# Side-chain replacements in an antibody Fv modelled against a DUF5615 protein

The target is a bacterial DUF5615 domain-containing protein.

Target sequence: MTIRLYLDEDVRPLLATVLRSRGYDVLTAAEAGRTGEPDLNQLEYAASEGRAFVTHNIRDFQRLAKEYGQQGLRHGGIVFAPQMPFKDLLRLTLRMLSQVGEEAFQDRVEWLTRFHG

Starting heavy and light variable domains, each numbered sequentially: VH: EVQLQESGPSLVKPSQTLSLTCSVTGDSIEYYGWSWIRKFPGNKLEYMGYITYNGGTNYHPSLKSRISITRDTSKNQYYLQLNSVTTEDTATYYCARNLGRYWGQGTSVTVSS VL: DIVLTQSPATLSVTPGDSVSLSCRASQSVYSDLHWYQQKSHESPRLLIKYASQLVSGIPSRFSGSGSGTDFTLSINSVETEDFGMYFCQQSFDDSYTFGGGTKLEIK

Co-folded model of the target and the binder:
Amino acid sequence: MTIRLYLDEDVRPLLATVLRSRGYDVLTAAEAGRTGEPDLNQLEYAASEGRAFVTHNIRDFQRLAKEYGQQGLRHGGIVFAPQMPFKDLLRLTLRMLSQVGEEAFQDRVEWLTRFHG
Amino acid sequence: EVQLQESGPSLVKPSQTLSLTCSVTGDSIEYYGWSWIRKFPGNKLEYMGYITYNGGTNYHPSLKSRISITRDTSKNQYYLQLNSVTTEDTATYYCARNLGRYWGQGTSVTVSS
Amino acid sequence: DIVLTQSPATLSVTPGDSVSLSCRASQSVYSDLHWYQQKSHESPRLLIKYASQLVSGIPSRFSGSGSGTDFTLSINSVETEDFGMYFCQQSFDDSYTFGGGTKLEIK
């Protein structure tokens, strides 16, 4: 079972387009009508959908991920992605999707850069 | 909140190197892309280049032979060097976080003899 | 290089008018097109990201549309604080090219 993604509003929409053309299930904050919502609401929504949350907003979501873990709350995974050229963003995301299944990714907090090859 | 501030000389002579510093507060420069943009007299904007989270750089092709963007993560600063300046390099220089959500206030640089 | 052509170069309007500013790319940039406002003596201000996403804190009278090569910034009922320069910028490739700008001025 492949990880389903929820992309934060500042993650490049082209990533969703390319990933979907390859058969992956990807939703963006813009497509969900949630642009501008508080960071906690974004994480809660992704978790309620069973989607891994991909964000460039590292500082704020590191804090929220820690709070989630301390409270025993469940989520579909959180992926911290530094801002990078699209080729790197796509390559690393595809590697993550090929290396980890959805069940194993639940409650994980990962740096996208861990998936360098 | 995230703030950027440019600093450097306001006057540079032709053929010299223009050196500018962007000081960043409110977040770590390690996690983002950081750019230099300039506005010419006549209100034209030019994207000069950027430095990425891992120190990789990308430059506007017309500047590639004389531009360098570097950073010092321990100081939370990044830098512009533009070699062999001419009067055509007279502009207001801005530092910014990609994608343009946060900008410095700009610094005016005049190149003249 | 991707060239962004903005039109018109200057647009003279009366407060309360609704206007549209055009940006055309020399090749498809998909939705990787952003709109900025720059008033005199200020830094550029991001209005619209990814063609149509209104940035938090920007008035709802601003909107963006388009994809591929043709993009539009619309201002519904121009206010006096809206006068200034408007730029489009593409982020599809790493050149991050700006358009030449449209000046919005009081008639």

All structures and outcomes reflect a computed view of the interface, and none is a laboratory measurement.

## Heavy Tyr53→Ile

With heavy Tyr53→Ile, the Fv is predicted to bind far less readily than the starting design. The CDR-H2 tyrosine rests against target Pro82, Met84 and Thr113, whereas the mutant cannot be placed reliably. A short, branched side chain probably cannot cover the same surface as the ring.

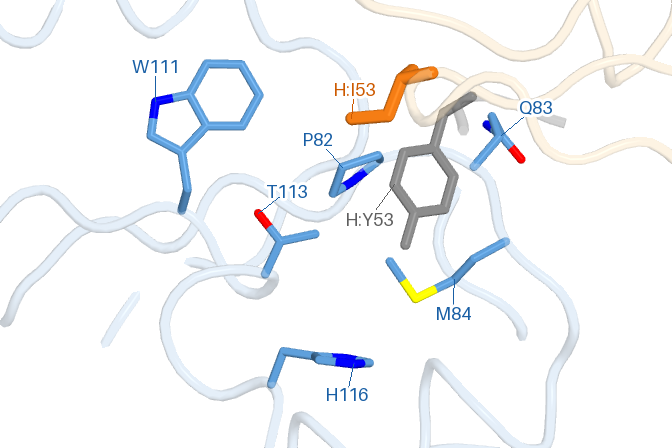
Heavy Tyr53→Ile, with the old side chain in gray, the new one in orange and target residues, including Pro82, Met84 and Thr113, in blue. Only one of the repeated predictions is pictured each time, with dashes for its possible hydrogen bonds; a bond that most other predictions lack is treated as absent in the text.

## Heavy Thr52→Glu and Arg97→Ser

The mutant combining heavy Thr52→Glu and Arg97→Ser is a much weaker predicted binder than the current lead, still the starting design. Thr52 in CDR-H2 lies against target Pro85, and Arg97 in CDR-H3 grazes target Gln83. No dependable complex emerges, and either replacement could be responsible.

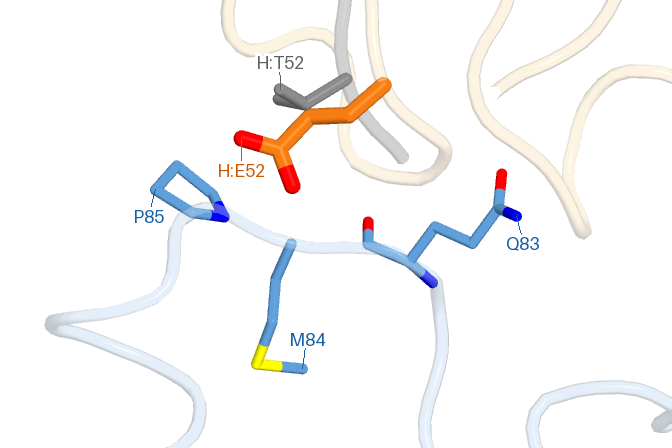
Heavy Thr52→Glu, overlaid on the earlier pose, beside target Gln83, Met84 and Pro85.

## Heavy Tyr53→Leu and light Tyr50→Met

Heavy Tyr53→Leu with light Tyr50→Met sharply weakens computed affinity. The pair removes the ring covering target Pro82 and Met84 as well as the CDR-L2 ring lying against target Arg12 and Pro13. Binding geometry becomes uncertain, which suggests that hydrophobicity alone is insufficient in at least one of these places.

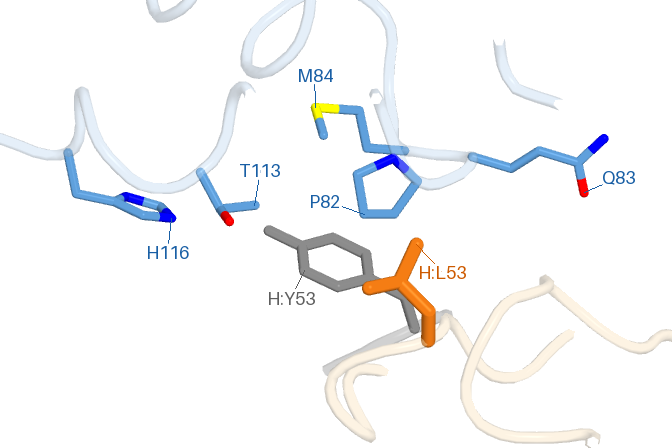
Heavy Tyr53→Leu, superposed on the earlier pose, near target Pro82, Met84 and Thr113.

## Heavy Gly33→Asp

For heavy Gly33→Asp, predicted affinity shows a steep decline from the current lead. The backbone of this CDR-H1 glycine hydrogen bonds to target Gln83, and the mutant has no well-defined placement. A charged side chain may crowd the close approach that this bond requires.

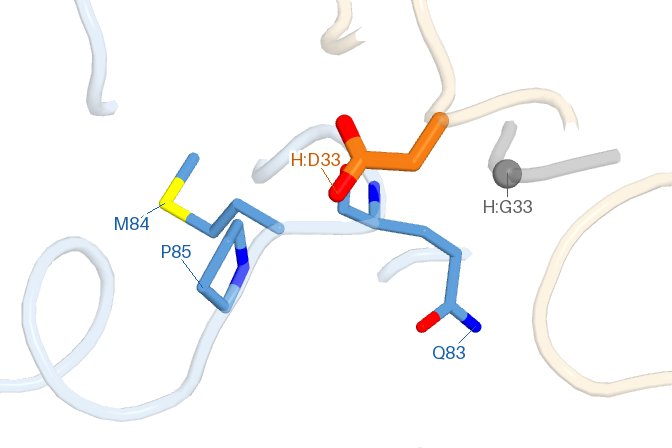
Heavy Gly33→Asp next to target Gln83, Met84 and Pro85.

## Heavy Asp27→Gly and Leu99→Met

Introduced into the current lead, heavy Asp27→Gly and Leu99→Met produce a large loss in modelled binding. Asp27 in CDR-H1 only brushes target Arg59, and Leu99 in CDR-H3 is similarly marginal at target Gln83. Such light contacts do not explain why the mutant lacks a credible pose.

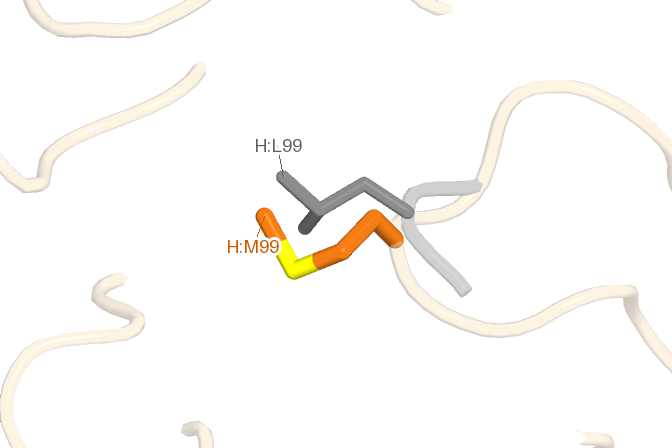
Heavy Leu99→Met, overlaid on the earlier pose, with no target residue near enough to draw.

## Light Asp32→Trp

Carrying light Asp32→Trp, the Fv is expected to bind much less readily. The CDR-L1 aspartate sits against target Arg12 and forms a salt bridge with it. Tryptophan removes the countercharge and adds bulk, both plausible reasons why the complex is no longer well determined.

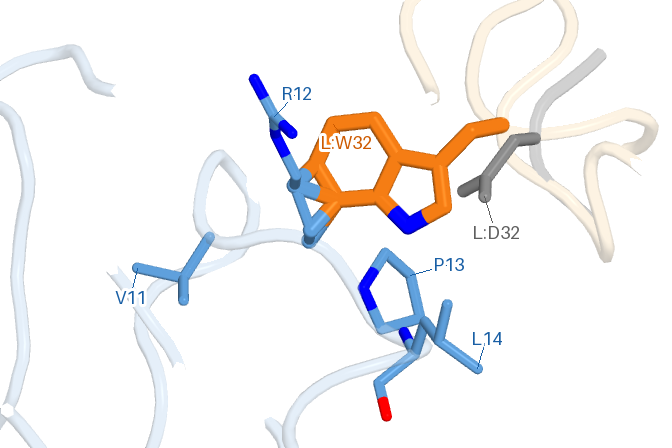
Light Asp32→Trp with target Val11, Arg12, Pro13 and Leu14.

## Heavy Asp27→Glu and light Asp32→Lys

The mutant with heavy Asp27→Glu and light Asp32→Lys is a far weaker predicted binder than the current lead, and its orientation is unresolved. The heavy replacement conserves charge near target Arg59, while the light one turns the salt-bridge partner of target Arg12 into a like charge. Repulsion is the likelier cause, although it is not tested separately.

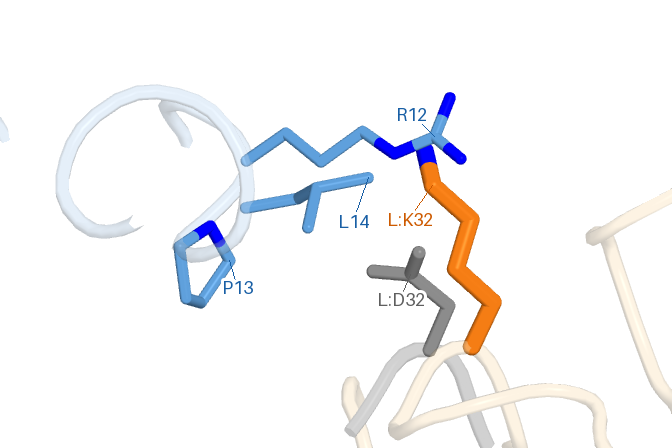
Light Asp32→Lys, superposed on the earlier pose, beside target Arg12, Pro13 and Leu14.

## Heavy Thr52→Asp

Heavy Thr52→Asp improves predicted affinity, and this mutant becomes the current lead. Aspartate makes less contact with target Pro85 than threonine does. Elsewhere, heavy Asp27 settles against target Arg59, while light Ser91 loses its backbone hydrogen bond to target Arg12 and light Phe92 loses its packing with target Leu14.

These shifts do not readily explain the gain. The result does show that this position accepts an acid, so charge alone is unlikely to account for the earlier loss with glutamate.

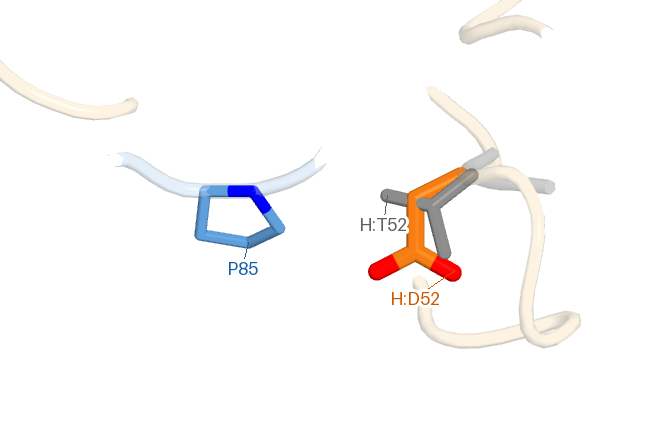
Heavy Thr52→Asp next to target Pro85.

## Heavy Tyr32→Asp

With heavy Tyr32→Asp, computed affinity falls far below that of the current lead. The CDR-H1 ring lies against target Gln83, and the mutant yields no trustworthy arrangement. A small carboxylate presumably cannot supply that broad packing surface.

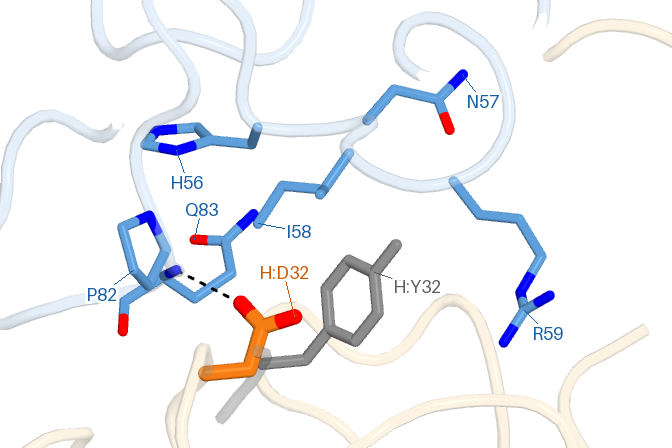
Heavy Tyr32→Asp among target residues including His56, Arg59 and Gln83.

## Heavy Tyr53→Ile and light Asp32→Trp

Added to the current lead, heavy Tyr53→Ile and light Asp32→Trp cause a large predicted loss in binding. They remove the ring over target Pro82 and Met84 and the salt bridge to target Arg12, leaving the pose in doubt. Each is unfavorable alone in the starting design, and heavy Asp52 does not rescue the pair.

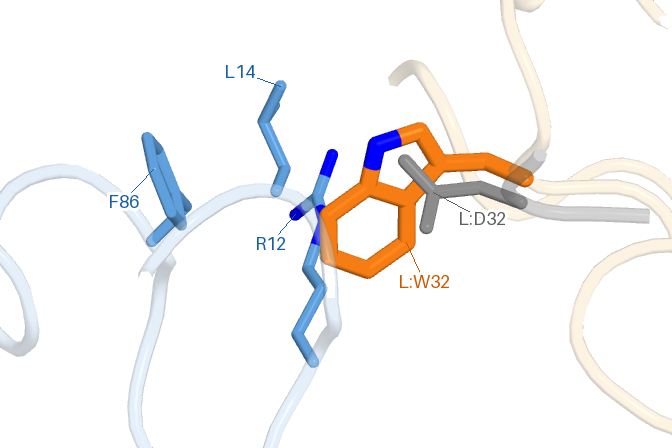
Light Asp32→Trp, overlaid on the earlier pose, near target Arg12, Leu14 and Phe86.

## Light Asp32→Gln and Lys49→Arg

Given light Asp32→Gln and Lys49→Arg, the Fv binds far less readily in the prediction and finds no convincing position. Glutamine is polar but cannot replace the ionic bond to target Arg12. Lys49, a framework residue, forms salt bridges with target Glu9 and Asp10, and arginine keeps its charge while altering its shape. The two effects cannot be separated.

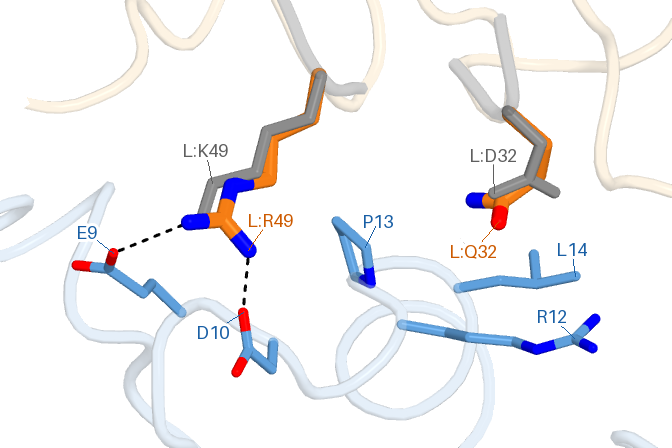
Light Lys49→Arg and Asp32→Gln with target residues including Glu9, Asp10 and Arg12.

## Heavy Tyr53→Glu

The heavy Tyr53→Glu mutant is a weaker predicted binder than the current lead. The Fv adopts a different pose, in which glutamate contacts target Ile58, Pro82 and Trp111 and hydrogen bonds to the backbone of target Gln83. The tyrosine's contact with target Met84 disappears, and the new interactions apparently do not compensate. Together with the isoleucine and leucine mutants, this suggests that the original pose relies on the ring.

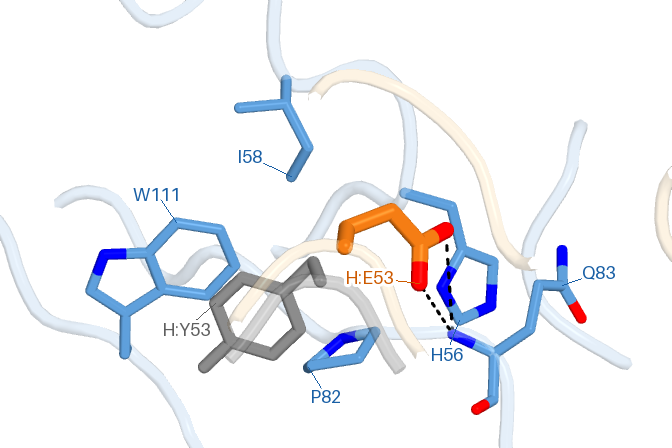
Heavy Tyr53→Glu, with the old binder laid onto the new pose, near target Ile58, Pro82, Gln83 and Trp111.

## Heavy Arg97→Phe

Heavy Arg97→Phe greatly weakens modelled affinity, and no reliable complex is obtained. The arginine's slight contact with target Gln83 hardly accounts for this. It may instead support the conformation of CDR-H3, which would also fit the loss in the mutant containing Ser97.

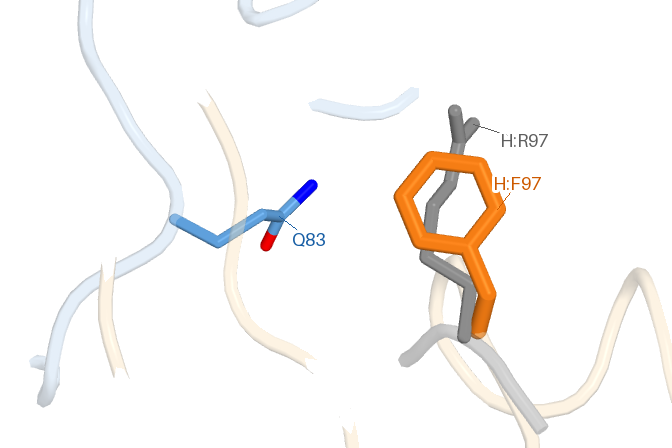
Heavy Arg97→Phe beside target Gln83.

## Heavy Asn58→Ala and Leu99→Thr

For heavy Asn58→Ala with Leu99→Thr, predicted affinity improves on the current lead, and both replacements are carried forward. Position 58 in CDR-H2 has no persistent target contact before or after, and threonine only skims target Gln83, as leucine does. Light Phe92 regains its packing with target Leu14. The benefit may be indirect and cannot be assigned to either replacement.

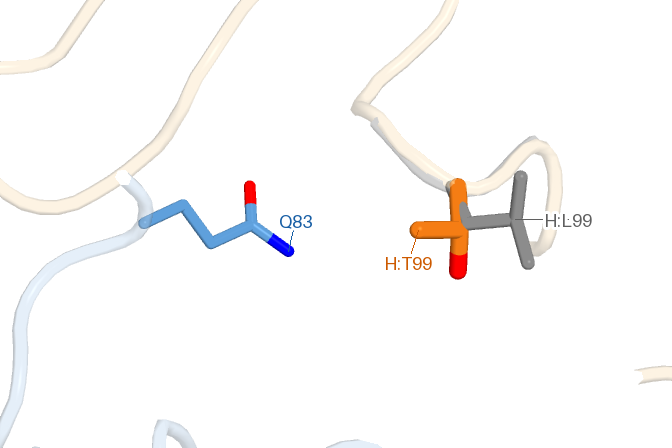
Heavy Leu99→Thr next to target Gln83.

## Heavy Tyr32→Glu and Arg101→Ser

Placed in the current lead, heavy Tyr32→Glu and Arg101→Ser produce a large drop in expected binding, with no clear docking geometry. Arg101 in CDR-H3 has no lasting target contact, whereas Tyr32 lies against target Gln83. Loss of the ring is the more likely cause, as with aspartate here, but Ser101 may contribute.

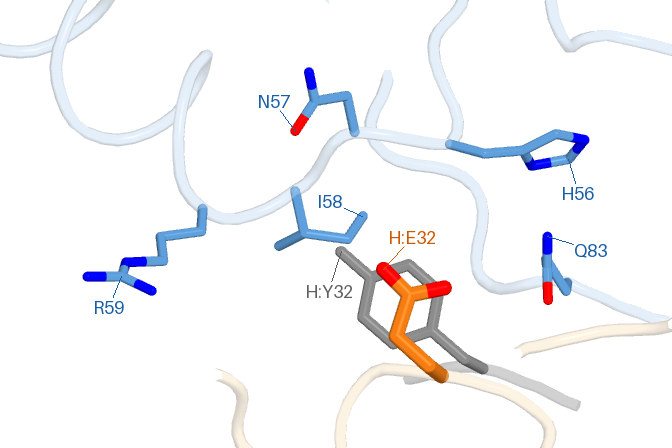
Heavy Tyr32→Glu, superposed on the earlier pose, near target His56, Arg59 and Gln83.

## Heavy Asn98→Ser

With heavy Asn98→Ser, the Fv is predicted to bind less readily. The backbone of this CDR-H3 asparagine hydrogen bonds to target Gln83, whereas serine retains only a glancing contact. Because the lost bond belongs to the main chain, the asparagine side chain probably helps position the loop.

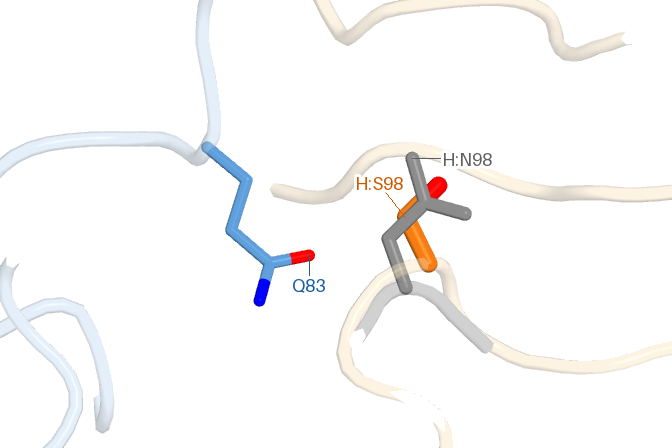
Heavy Asn98→Ser beside target Gln83.

## Light Tyr50→Asp

The light Tyr50→Asp mutant is a much weaker computed binder than the current lead and cannot be positioned with confidence. It gives up the ring against target Arg12 and Pro13. Although an acid might seem to suit arginine, lost packing and the nearby target acids Glu9 and Asp10 probably outweigh any attraction.

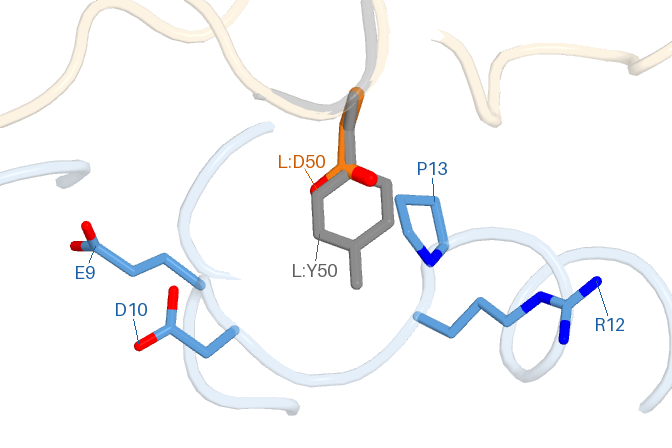
Light Tyr50→Asp, overlaid on the earlier pose, with target Glu9, Asp10, Arg12 and Pro13.

## Heavy Glu30→Thr and light Tyr50→Phe

Heavy Glu30→Thr with light Tyr50→Phe improves predicted affinity, and this mutant takes over as the current lead. Phenylalanine keeps the contacts with target Arg12 and Pro13 and adds target Asp10, so the hydroxyl appears dispensable. Threonine in CDR-H1 lightly touches target Pro82, where glutamate has no regular contact.

Heavy Tyr32 also gains packing with target His56, while heavy Asp27 loses its packing with target Arg59 and heavy Tyr53 its intermittent contact with target Thr113. Neither replacement can be credited alone.

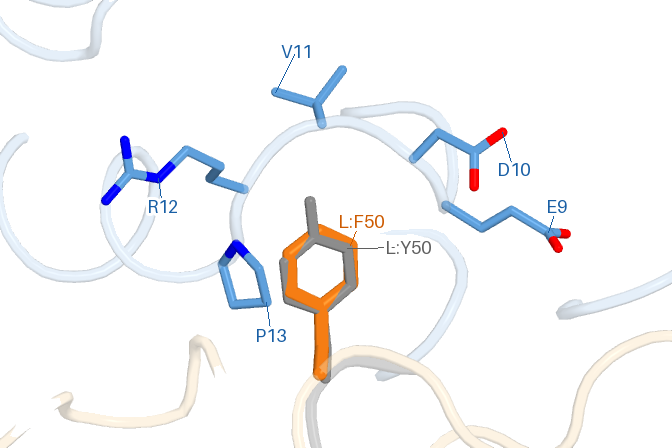
Light Tyr50→Phe with target residues including Asp10, Arg12 and Pro13.

## Final design

The best design carries heavy Glu30→Thr, Thr52→Asp, Asn58→Ala and Leu99→Thr, plus light Tyr50→Phe. It is predicted to bind far better than the starting Fv, with a confidently modelled interface.

Final sequences: VH: EVQLQESGPSLVKPSQTLSLTCSVTGDSITYYGWSWIRKFPGNKLEYMGYIDYNGGTAYHPSLKSRISITRDTSKNQYYLQLNSVTTEDTATYYCARNTGRYWGQGTSVTVSS VL: DIVLTQSPATLSVTPGDSVSLSCRASQSVYSDLHWYQQKSHESPRLLIKFASQLVSGIPSRFSGSGSGTDFTLSINSVETEDFGMYFCQQSFDDSYTFGGGTKLEIK

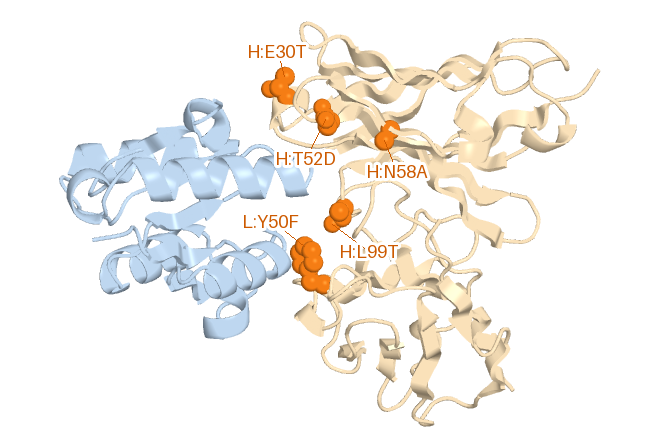
The final complex, with the target in pale blue, the binder in pale orange and side chains that differ from the start as orange spheres.

## What the predictions favor against this target

The heavy chain centers on the target loop around Gln83, which hydrogen bonds with the backbones of heavy Tyr31, Gly33 and Asn98. The predictions favor keeping glycine at 33 and asparagine at 98, with aromatic rings around them. Heavy Tyr53 covers target Pro82 and Met84, and heavy Tyr32 lies against target Gln83 and His56, also hydrogen bonding to the latter's backbone. Heavy Tyr31, never varied, contacts target Ile58 and Trp111.

The light chain engages the target from Glu9 to Leu14. Here the predictions favor aspartate at light 32 to pair with target Arg12, and an aromatic ring at light 50 against target Arg12 and Pro13. Light Lys49 complements target Glu9 and Asp10, although it is never varied alone.

Replacements to avoid are those that exchange these rings for aliphatic or acidic side chains, remove the charge at light 32, put aspartate at heavy 33, or disturb heavy Arg97. The modelled gains come from keeping this core chemistry while making modest changes, mostly at its edges.